Editing a minibinder against a DUF5675 protein

The target is the DUF5675 domain-containing protein from Flammeovirga aprica JL-4.

Target sequence: MKKVIIVRLEDSGKQTIGHLSVFDGKEKLMEAKTLELPDKNNARSISCIPRGTYLCKPYSSKNYPNHYEVKNVPNRSHILFHEGNFNHNTEGCILMGKSFKDLNRDGELDVTSSVPTFEKFNGHLDRETFLLQII

Starting binder sequence: QEARRRRKTVLDFKILLAKEAIEFQLAKDQGEKPKNSKEVEEKLSPLAKQLSPKQKKRIKRIIERFVKKIKNFRGDIFLKVLQ

A model of the two together, with the target as the first chain:
């Protein structure tokens, strides 16, 4: 089973940034930077999800056809990995990009190149179930 | 420009620390011993010299979190780099 490890680096009160690595056994397949909401005690729509270990499964819907869902988040549903460069692109999902940059000059770091980074992530996970650990 | 440079230095340190924590976690999950981190310490030392005491204190909290979450994580090595 492939494993995704996210280490959260900073929580500004407006957002949380982190570092992501994807593994297949000992092999590191890719790295990325993450963007999530701030920690607001797992409150719907305004908080990142709690630290811990989760099973993630392929998810497909009309609006999110090639995505992954984080399963069994207490009192949350439809927590996905998806594309987005800015914290306002999410209501609790995990965004990713290539690097950190303040793209809109608001003093908060954003993630760059989210679409191609997410496409690479999708390719490596290959529609498989994987384990997510958030530290 | 100076503020941007300091923010990048802090962030670079945190990213390298995170990469080491991930390697420790992965080695534990595979039942293997983690590799020697001396090379990582050498990379971290120049960055640590550029950090303010306040920044070092914040990074120390991250290291303490890793010590709690990752059994046998060598937090002592990284705390020494911050001295």
């Amino acid at each position: 089973m492939k494993k995704v490890i996210i280490v959260r680096l900073e929580d500004s009160g407006k957002q949380t940034i982190g570092h992501l690595s994807v593994f297949d056994g000992k092999e590191k397949l890719m790295e990325a930077k993450t963007l999530e909401l701030p920690d607001k005690n797992n409150a719907r729509s305004i908080s990142c999800i709690p630290r811990g270990t989760y099973l993630c499964k392929p998810y497909s819907s009309k609006n999110y056809p090639n995505h992954y869902e984080v399963k069994n988040v207490p009192n949350r549903s439809h927590i996905l990995f998806h594309e987005g460069n800015f914290n306002h692109n999410t209501e609790g999902c995990i965004l990713m990009g290539k690097s950190f940059k303040d793209l809109n000059r608001d003093g908060e770091l954003d993630v760059t190149s989210s679409v191609p980074t997410f496409e690479k992530f999708n390719g490596h996970l290959d529609r498989e179930t994987f384990l997510l650990q958030i530290i | 420009q100076e503020a941007r440079r300091r923010r990048k230095t802090v962030l670079d340190f945190k990213i390298l620390l995170a990469k080491e924590a991930i390697e420790f976690q992965l080695a534990k999950d595979q039942g293997e011993k983690p590799k020697n981190s001396k090379e990582v310490e050498e990379k971290l030392s120049p960055l640590a010299k550029q950090l303010s005491p306040k920044q070092k204190k914040r990074i120390k909290r991250i290291i303490e979190r890793f010590v709690k979450k990752i059994k046998n994580f060598r937090g002592d090595i990284f705390l020494k780099v911050l001295q």

All structures here are computed, and every statement about binding is a prediction drawn from a modelled interface, not a measurement.

1. Problem: The starting binder is the first template, the design to beat. Its Arg7, in helix 1, rests against target Leu109. What does R7N do? Solution: Predicted binding is unchanged, so the template stays. Asn7 has no stable partner, and binder Gln25 loses its hydrogen bond to target Gln133. The arginine's contact seems to contribute little.

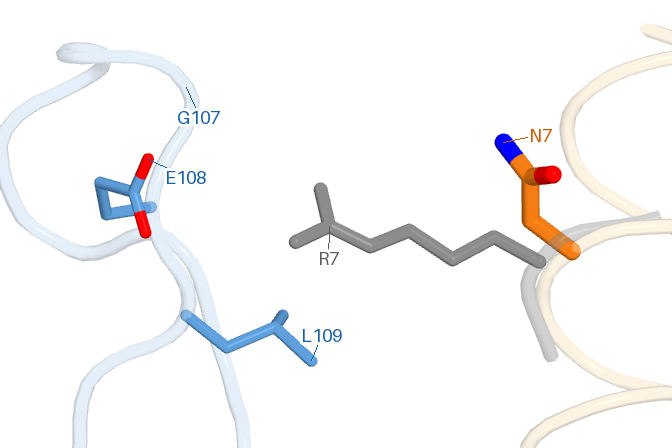
R7N near target Gly107, Glu108 and Leu109, with the old side chain gray, the new one orange and target residues blue. Dashes in these pictures mark polar contacts in a single prediction; the text goes by what most predictions agree on, which may be fewer bonds.

2. Problem: Gln1, in a loop at the binder's start, makes no lasting contact with the target. Does Q1L matter? Solution: The design ranks about level with the template and is set aside. Leu1 finds no partner either, probably because it lies too far from the interface.

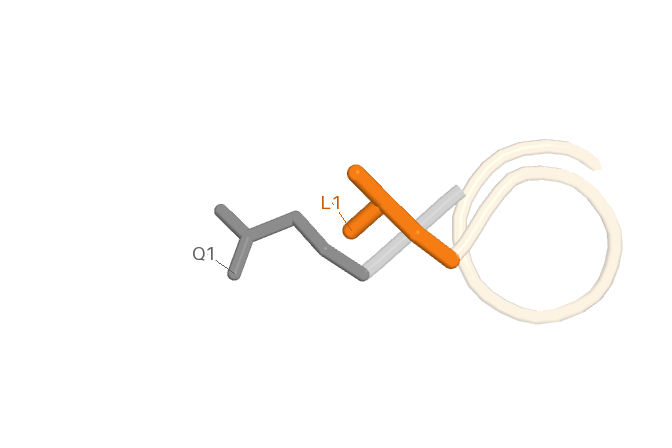
Q1L, with no target residue near enough to draw.

3. Problem: Binder Ala18, in helix 1, sits against target Val7. How does A18Y fare? Solution: Computed binding goes down, and the edit is dropped. Tyr18 still meets Val7, but binder Lys14 loses its salt bridge to target Glu10, and binder Leu11 trades target Phe100 for Ile17. The large ring likely disturbs how the helix sits.

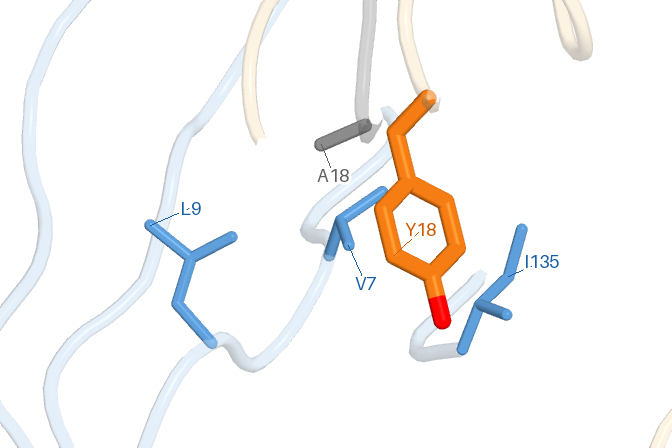
A18Y beside target Val7, Leu9 and Ile135.

4. Problem: R7E reverses the charge of binder Arg7, which touches target Leu109. What follows? Solution: The modelled interaction is about as strong as before, and Arg7 stays. Glu7 holds no steady contact. A salt bridge appears between binder Arg58 and target Glu10, with no evident net benefit.

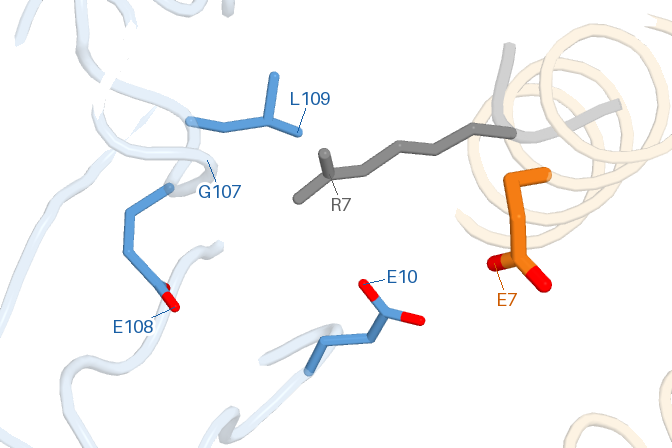
R7E with target Glu10, Gly107, Glu108 and Leu109.

5. Problem: Binder Leu11, in helix 1, leans on target Phe100. What is the effect of L11M? Solution: Predicted binding is essentially unchanged, so Leu11 remains. The flexible methionine keeps Phe100 and also reaches target Leu9, Glu10 and Ile17, while binder Gln25 loses its hydrogen bond. Either hydrophobic side chain appears adequate, and touching more residues need not improve a design.

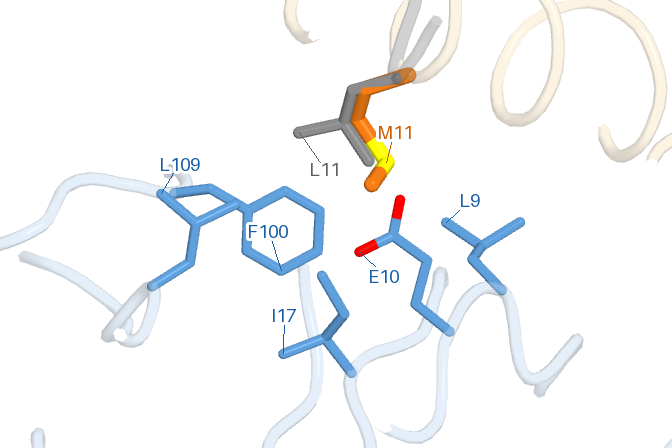
L11M among target Leu9, Glu10, Ile17, Phe100 and Leu109.

6. Problem: Binder Glu32, in a loop, lies against target Lys26 and forms a salt bridge with it. What happens with E32A? Solution: Computed binding holds steady, and the template stands. Ala32 only grazes Lys26. The lost charge pair may be worth little, as is common for salt bridges that compete with water.

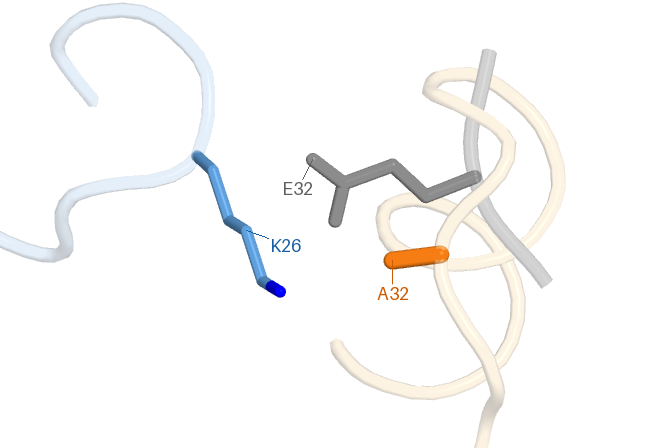
E32A near target Lys26, with the old binder laid onto the new pose.

7. Problem: Binder Ile15, in helix 1, contacts target Lys33 and Phe100. How does the polar edit I15Q compare? Solution: It scores alongside the template and is not kept. Gln15 retains both contacts and hydrogen-bonds to Lys33, but binder Lys14, Lys19 and Gln25 each give up some contact. The gains and losses may cancel.

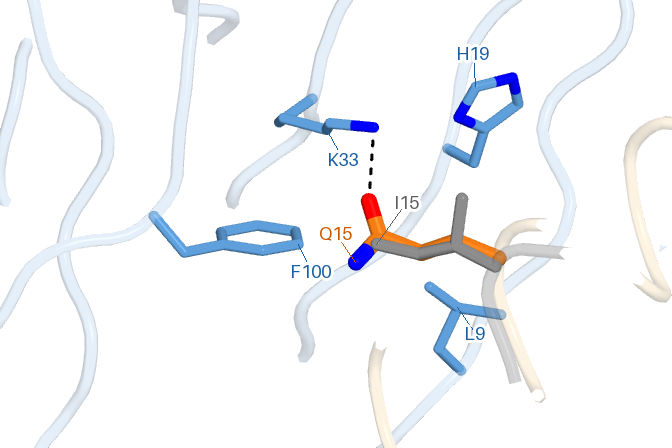
I15Q with target Leu9, His19, Lys33 and Phe100.

8. Problem: Binder Arg65, in helix 3, hydrogen-bonds to the backbone of target Arg8 and lies against the similarly charged target Arg51. What does R65E do? Solution: Predicted binding stays about the same, and Arg65 is retained. Glu65 forms no steady contact, even with Arg51, and binder Phe66 leaves target Ile135. Any relief from repulsion is perhaps offset by the lost contacts.

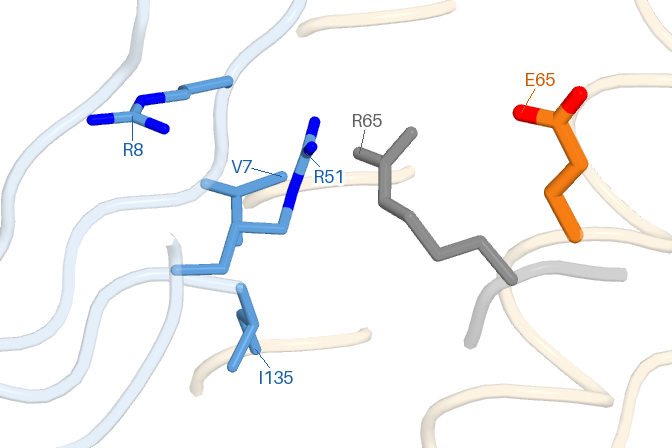
R65E near target Val7, Arg8, Arg51 and Ile135.

9. Problem: Binder Lys19, in helix 1, touches target His19 and forms a salt bridge with target Glu31. Does K19R change anything? Solution: The modelled interaction gets stronger, and this design becomes the template. Arg19 keeps the bridge and now also presses against Glu31, though it lies near positive target Lys28 and Lys33. Binder Ile15 picks up target His19. Arginine's broad, flat charged group may engage the carboxylate better than lysine's amine does.

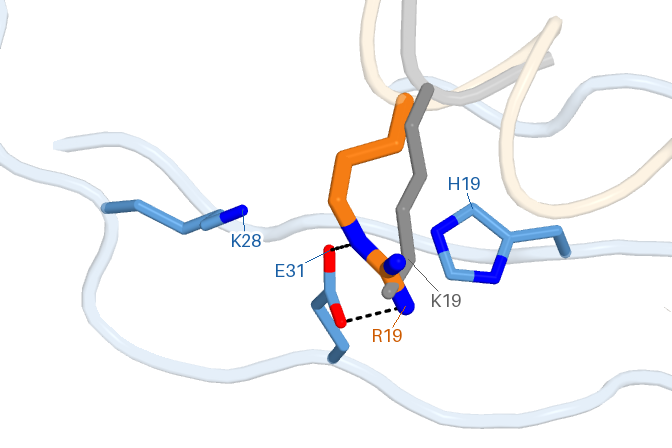
K19R beside target His19, Lys28 and Glu31.

10. Problem: Binder Gln30, in helix 1, only brushes target Gly25 and Lys26. How does Q30D rank? Solution: It ranks about the same, so the template keeps Gln30. Asp30 makes no steady contact despite its negative charge, perhaps being too short to reach Lys26. Binder Glu23 also loses its salt bridge to target Lys28, without clear net cost.

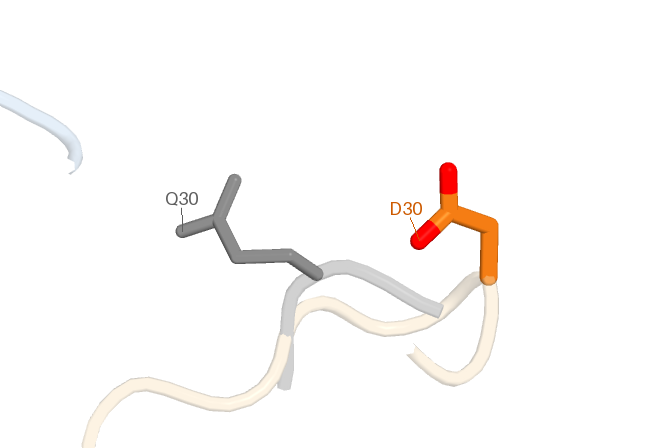
Q30D, with the old binder laid onto the new pose and no target residue near enough to draw.

11. Problem: Binder Ile15 now lies against target His19 and Lys33. What comes of I15P? Solution: Computed binding goes down sharply, and the edit is discarded. Pro15 scarcely reaches Lys33, and the pose shifts, separating binder Leu11 from target Phe100 and binder Ala18 from target Val7. Since glutamine is tolerated here in round 7, the likely cause is the backbone: proline lacks the amide hydrogen a helix needs and tends to kink it.

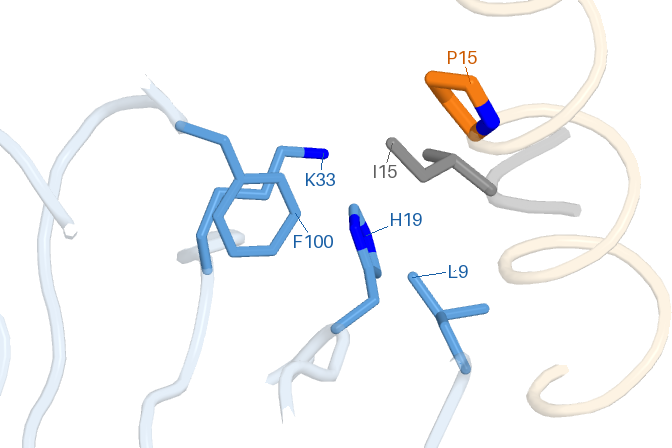
I15P with target Leu9, His19, Lys33 and Phe100.

12. Problem: Binder Arg19 pairs with target Glu31, close to target Lys28 and Lys33. What does the aromatic edit R19F do? Solution: The design scores far below the template, so Arg19 stays. Phe19 touches target His19 and Glu31 but cannot form a salt bridge. Binder Glu23 loses its own bridge to Lys28, and binder Ile15 loses packing. A ring apparently cannot replace the positive charge that lysine and arginine both supply.

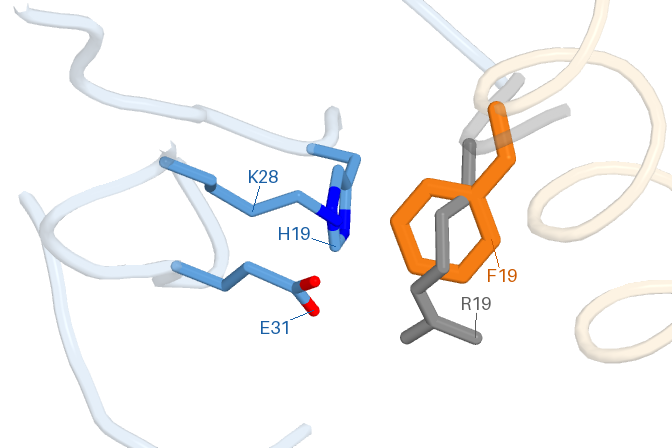
R19F beside target His19, Lys28 and Glu31.

13. Problem: Binder Leu26, in helix 1, rests on target Phe23. What is the result of L26H? Solution: Predicted binding is improved, and the edit joins K19R in the template. His26 keeps Phe23, adds target Lys26 and hydrogen-bonds to the backbone of target Gly25. Binder Leu11, Ala18 and Ile22 gain contacts too. Histidine probably suits this junction of strand and loop because its ring can both pack and make a polar bond.

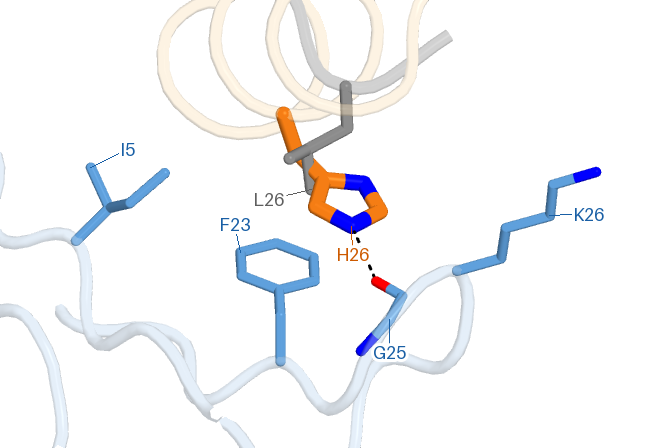
L26H among target Ile5, Phe23, Gly25 and Lys26.

14. Problem: Binder Ala18 now contacts target Val7, Leu9 and His19. How does A18F fare? Solution: The modelled interaction gets weaker, and Ala18 is kept. Of those partners, Phe18 holds only Val7, and binder Lys14 again loses its salt bridge to target Glu10. The resemblance to A18Y suggests that the trouble is the ring's bulk rather than tyrosine's hydroxyl.

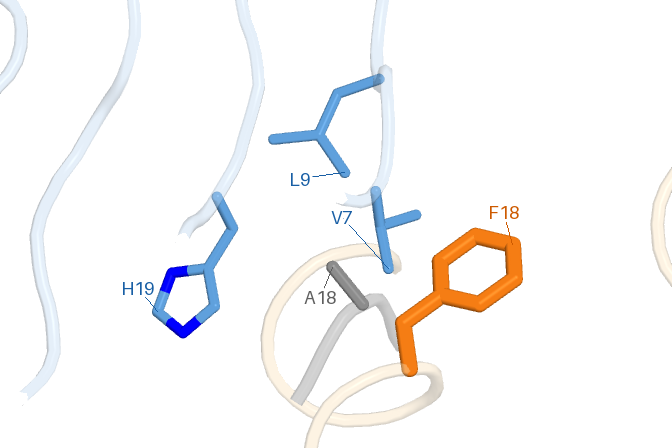
A18F beside target Val7, Leu9 and His19.

15. Problem: Binder Arg7 still touches target Leu109. What does R7N do with K19R and L26H in place? Solution: Computed binding again shows no real change, and the edit is left out. Asn7 loses the contact, which supports the view that this position is peripheral.

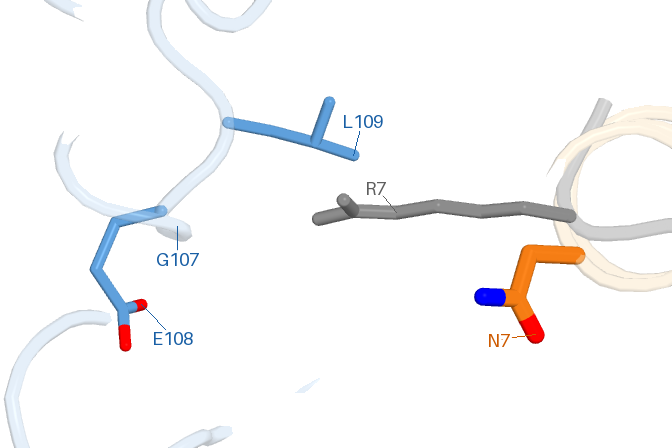
R7N near target Gly107, Glu108 and Leu109.

16. Problem: Binder Ile62, in helix 3, makes only glancing contact with target Leu9. What follows from I62H? Solution: The design ranks lower and is not carried forward. His62 settles against Leu9, while binder Lys14 and Ala18 lose that same residue and binder Leu11 loses target Leu109. The histidine may be competing with helix 1 for the same patch.

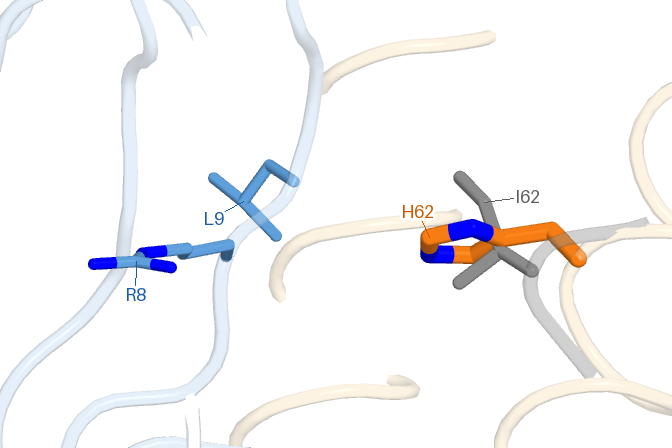
I62H beside target Arg8 and Leu9.

17. Problem: Binder Lys69, in helix 3, just skims target Ile135. How does K69L compare? Solution: Computed binding goes up, making this the new template. Leu69 nestles against target Arg51 and Ile135. Binder Arg65 stops packing against Arg51 and gains a hydrogen bond to the backbone of target Leu9, while binder Phe66 lets go of Ile135. Leucine plausibly helps by giving Ile135 a nonpolar partner and removing a positive charge near Arg51.

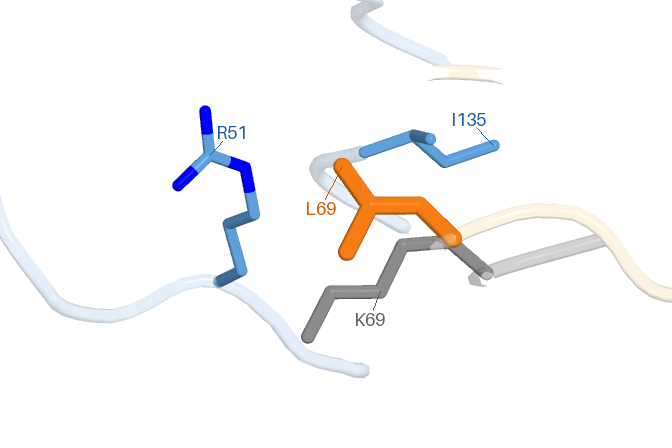
K69L beside target Arg51 and Ile135.

The best design overall carries K19R, L26H and K69L. It ranks far higher than the starting binder, and its interface is predicted with confidence.

Final binder sequence: QEARRRRKTVLDFKILLAREAIEFQHAKDQGEKPKNSKEVEEKLSPLAKQLSPKQKKRIKRIIERFVKLIKNFRGDIFLKVLQ

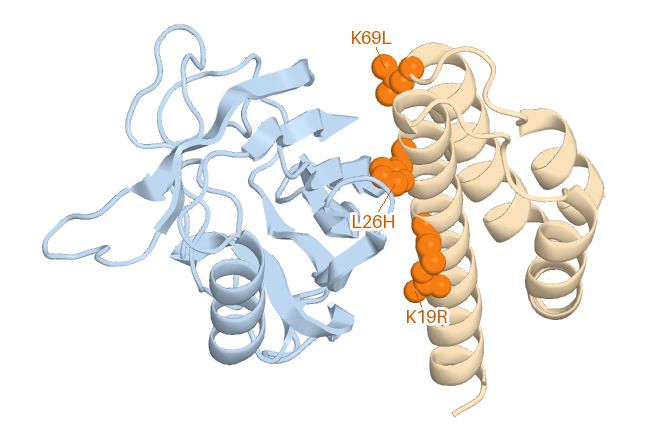
The final complex, with the target pale blue, the binder pale orange and the side chains from K19R, L26H and K69L as orange spheres.

The predictions favor a binder that lays helix 1 across the target's strands, with support from helix 3. Binder Ile22 sits centrally, against target residues including Ile5, Val7 and Phe23, though no edit tests it. Binder Leu11 and Ile15 cover target Phe100, with methionine tolerated at 11 and glutamine at 15. Binder Lys14 pairs with target Glu10, and binder Phe66 and Ile70 meet target Val7 and Ile135 respectively.

The favored binder side chains are a small one at 18, a positive one at 19 (preferably arginine) facing target Glu31, a histidine at 26 that reaches both target Phe23 and the Gly25 backbone, and a nonpolar leucine at 69 against target Arg51 and Ile135. The edits tried at binder positions 1, 7, 30, 32 and 65 make little predicted difference. The models argue against aromatic bulk at 18 and histidine at 62, and most strongly against proline at 15 and trading the charge at 19 for phenylalanine.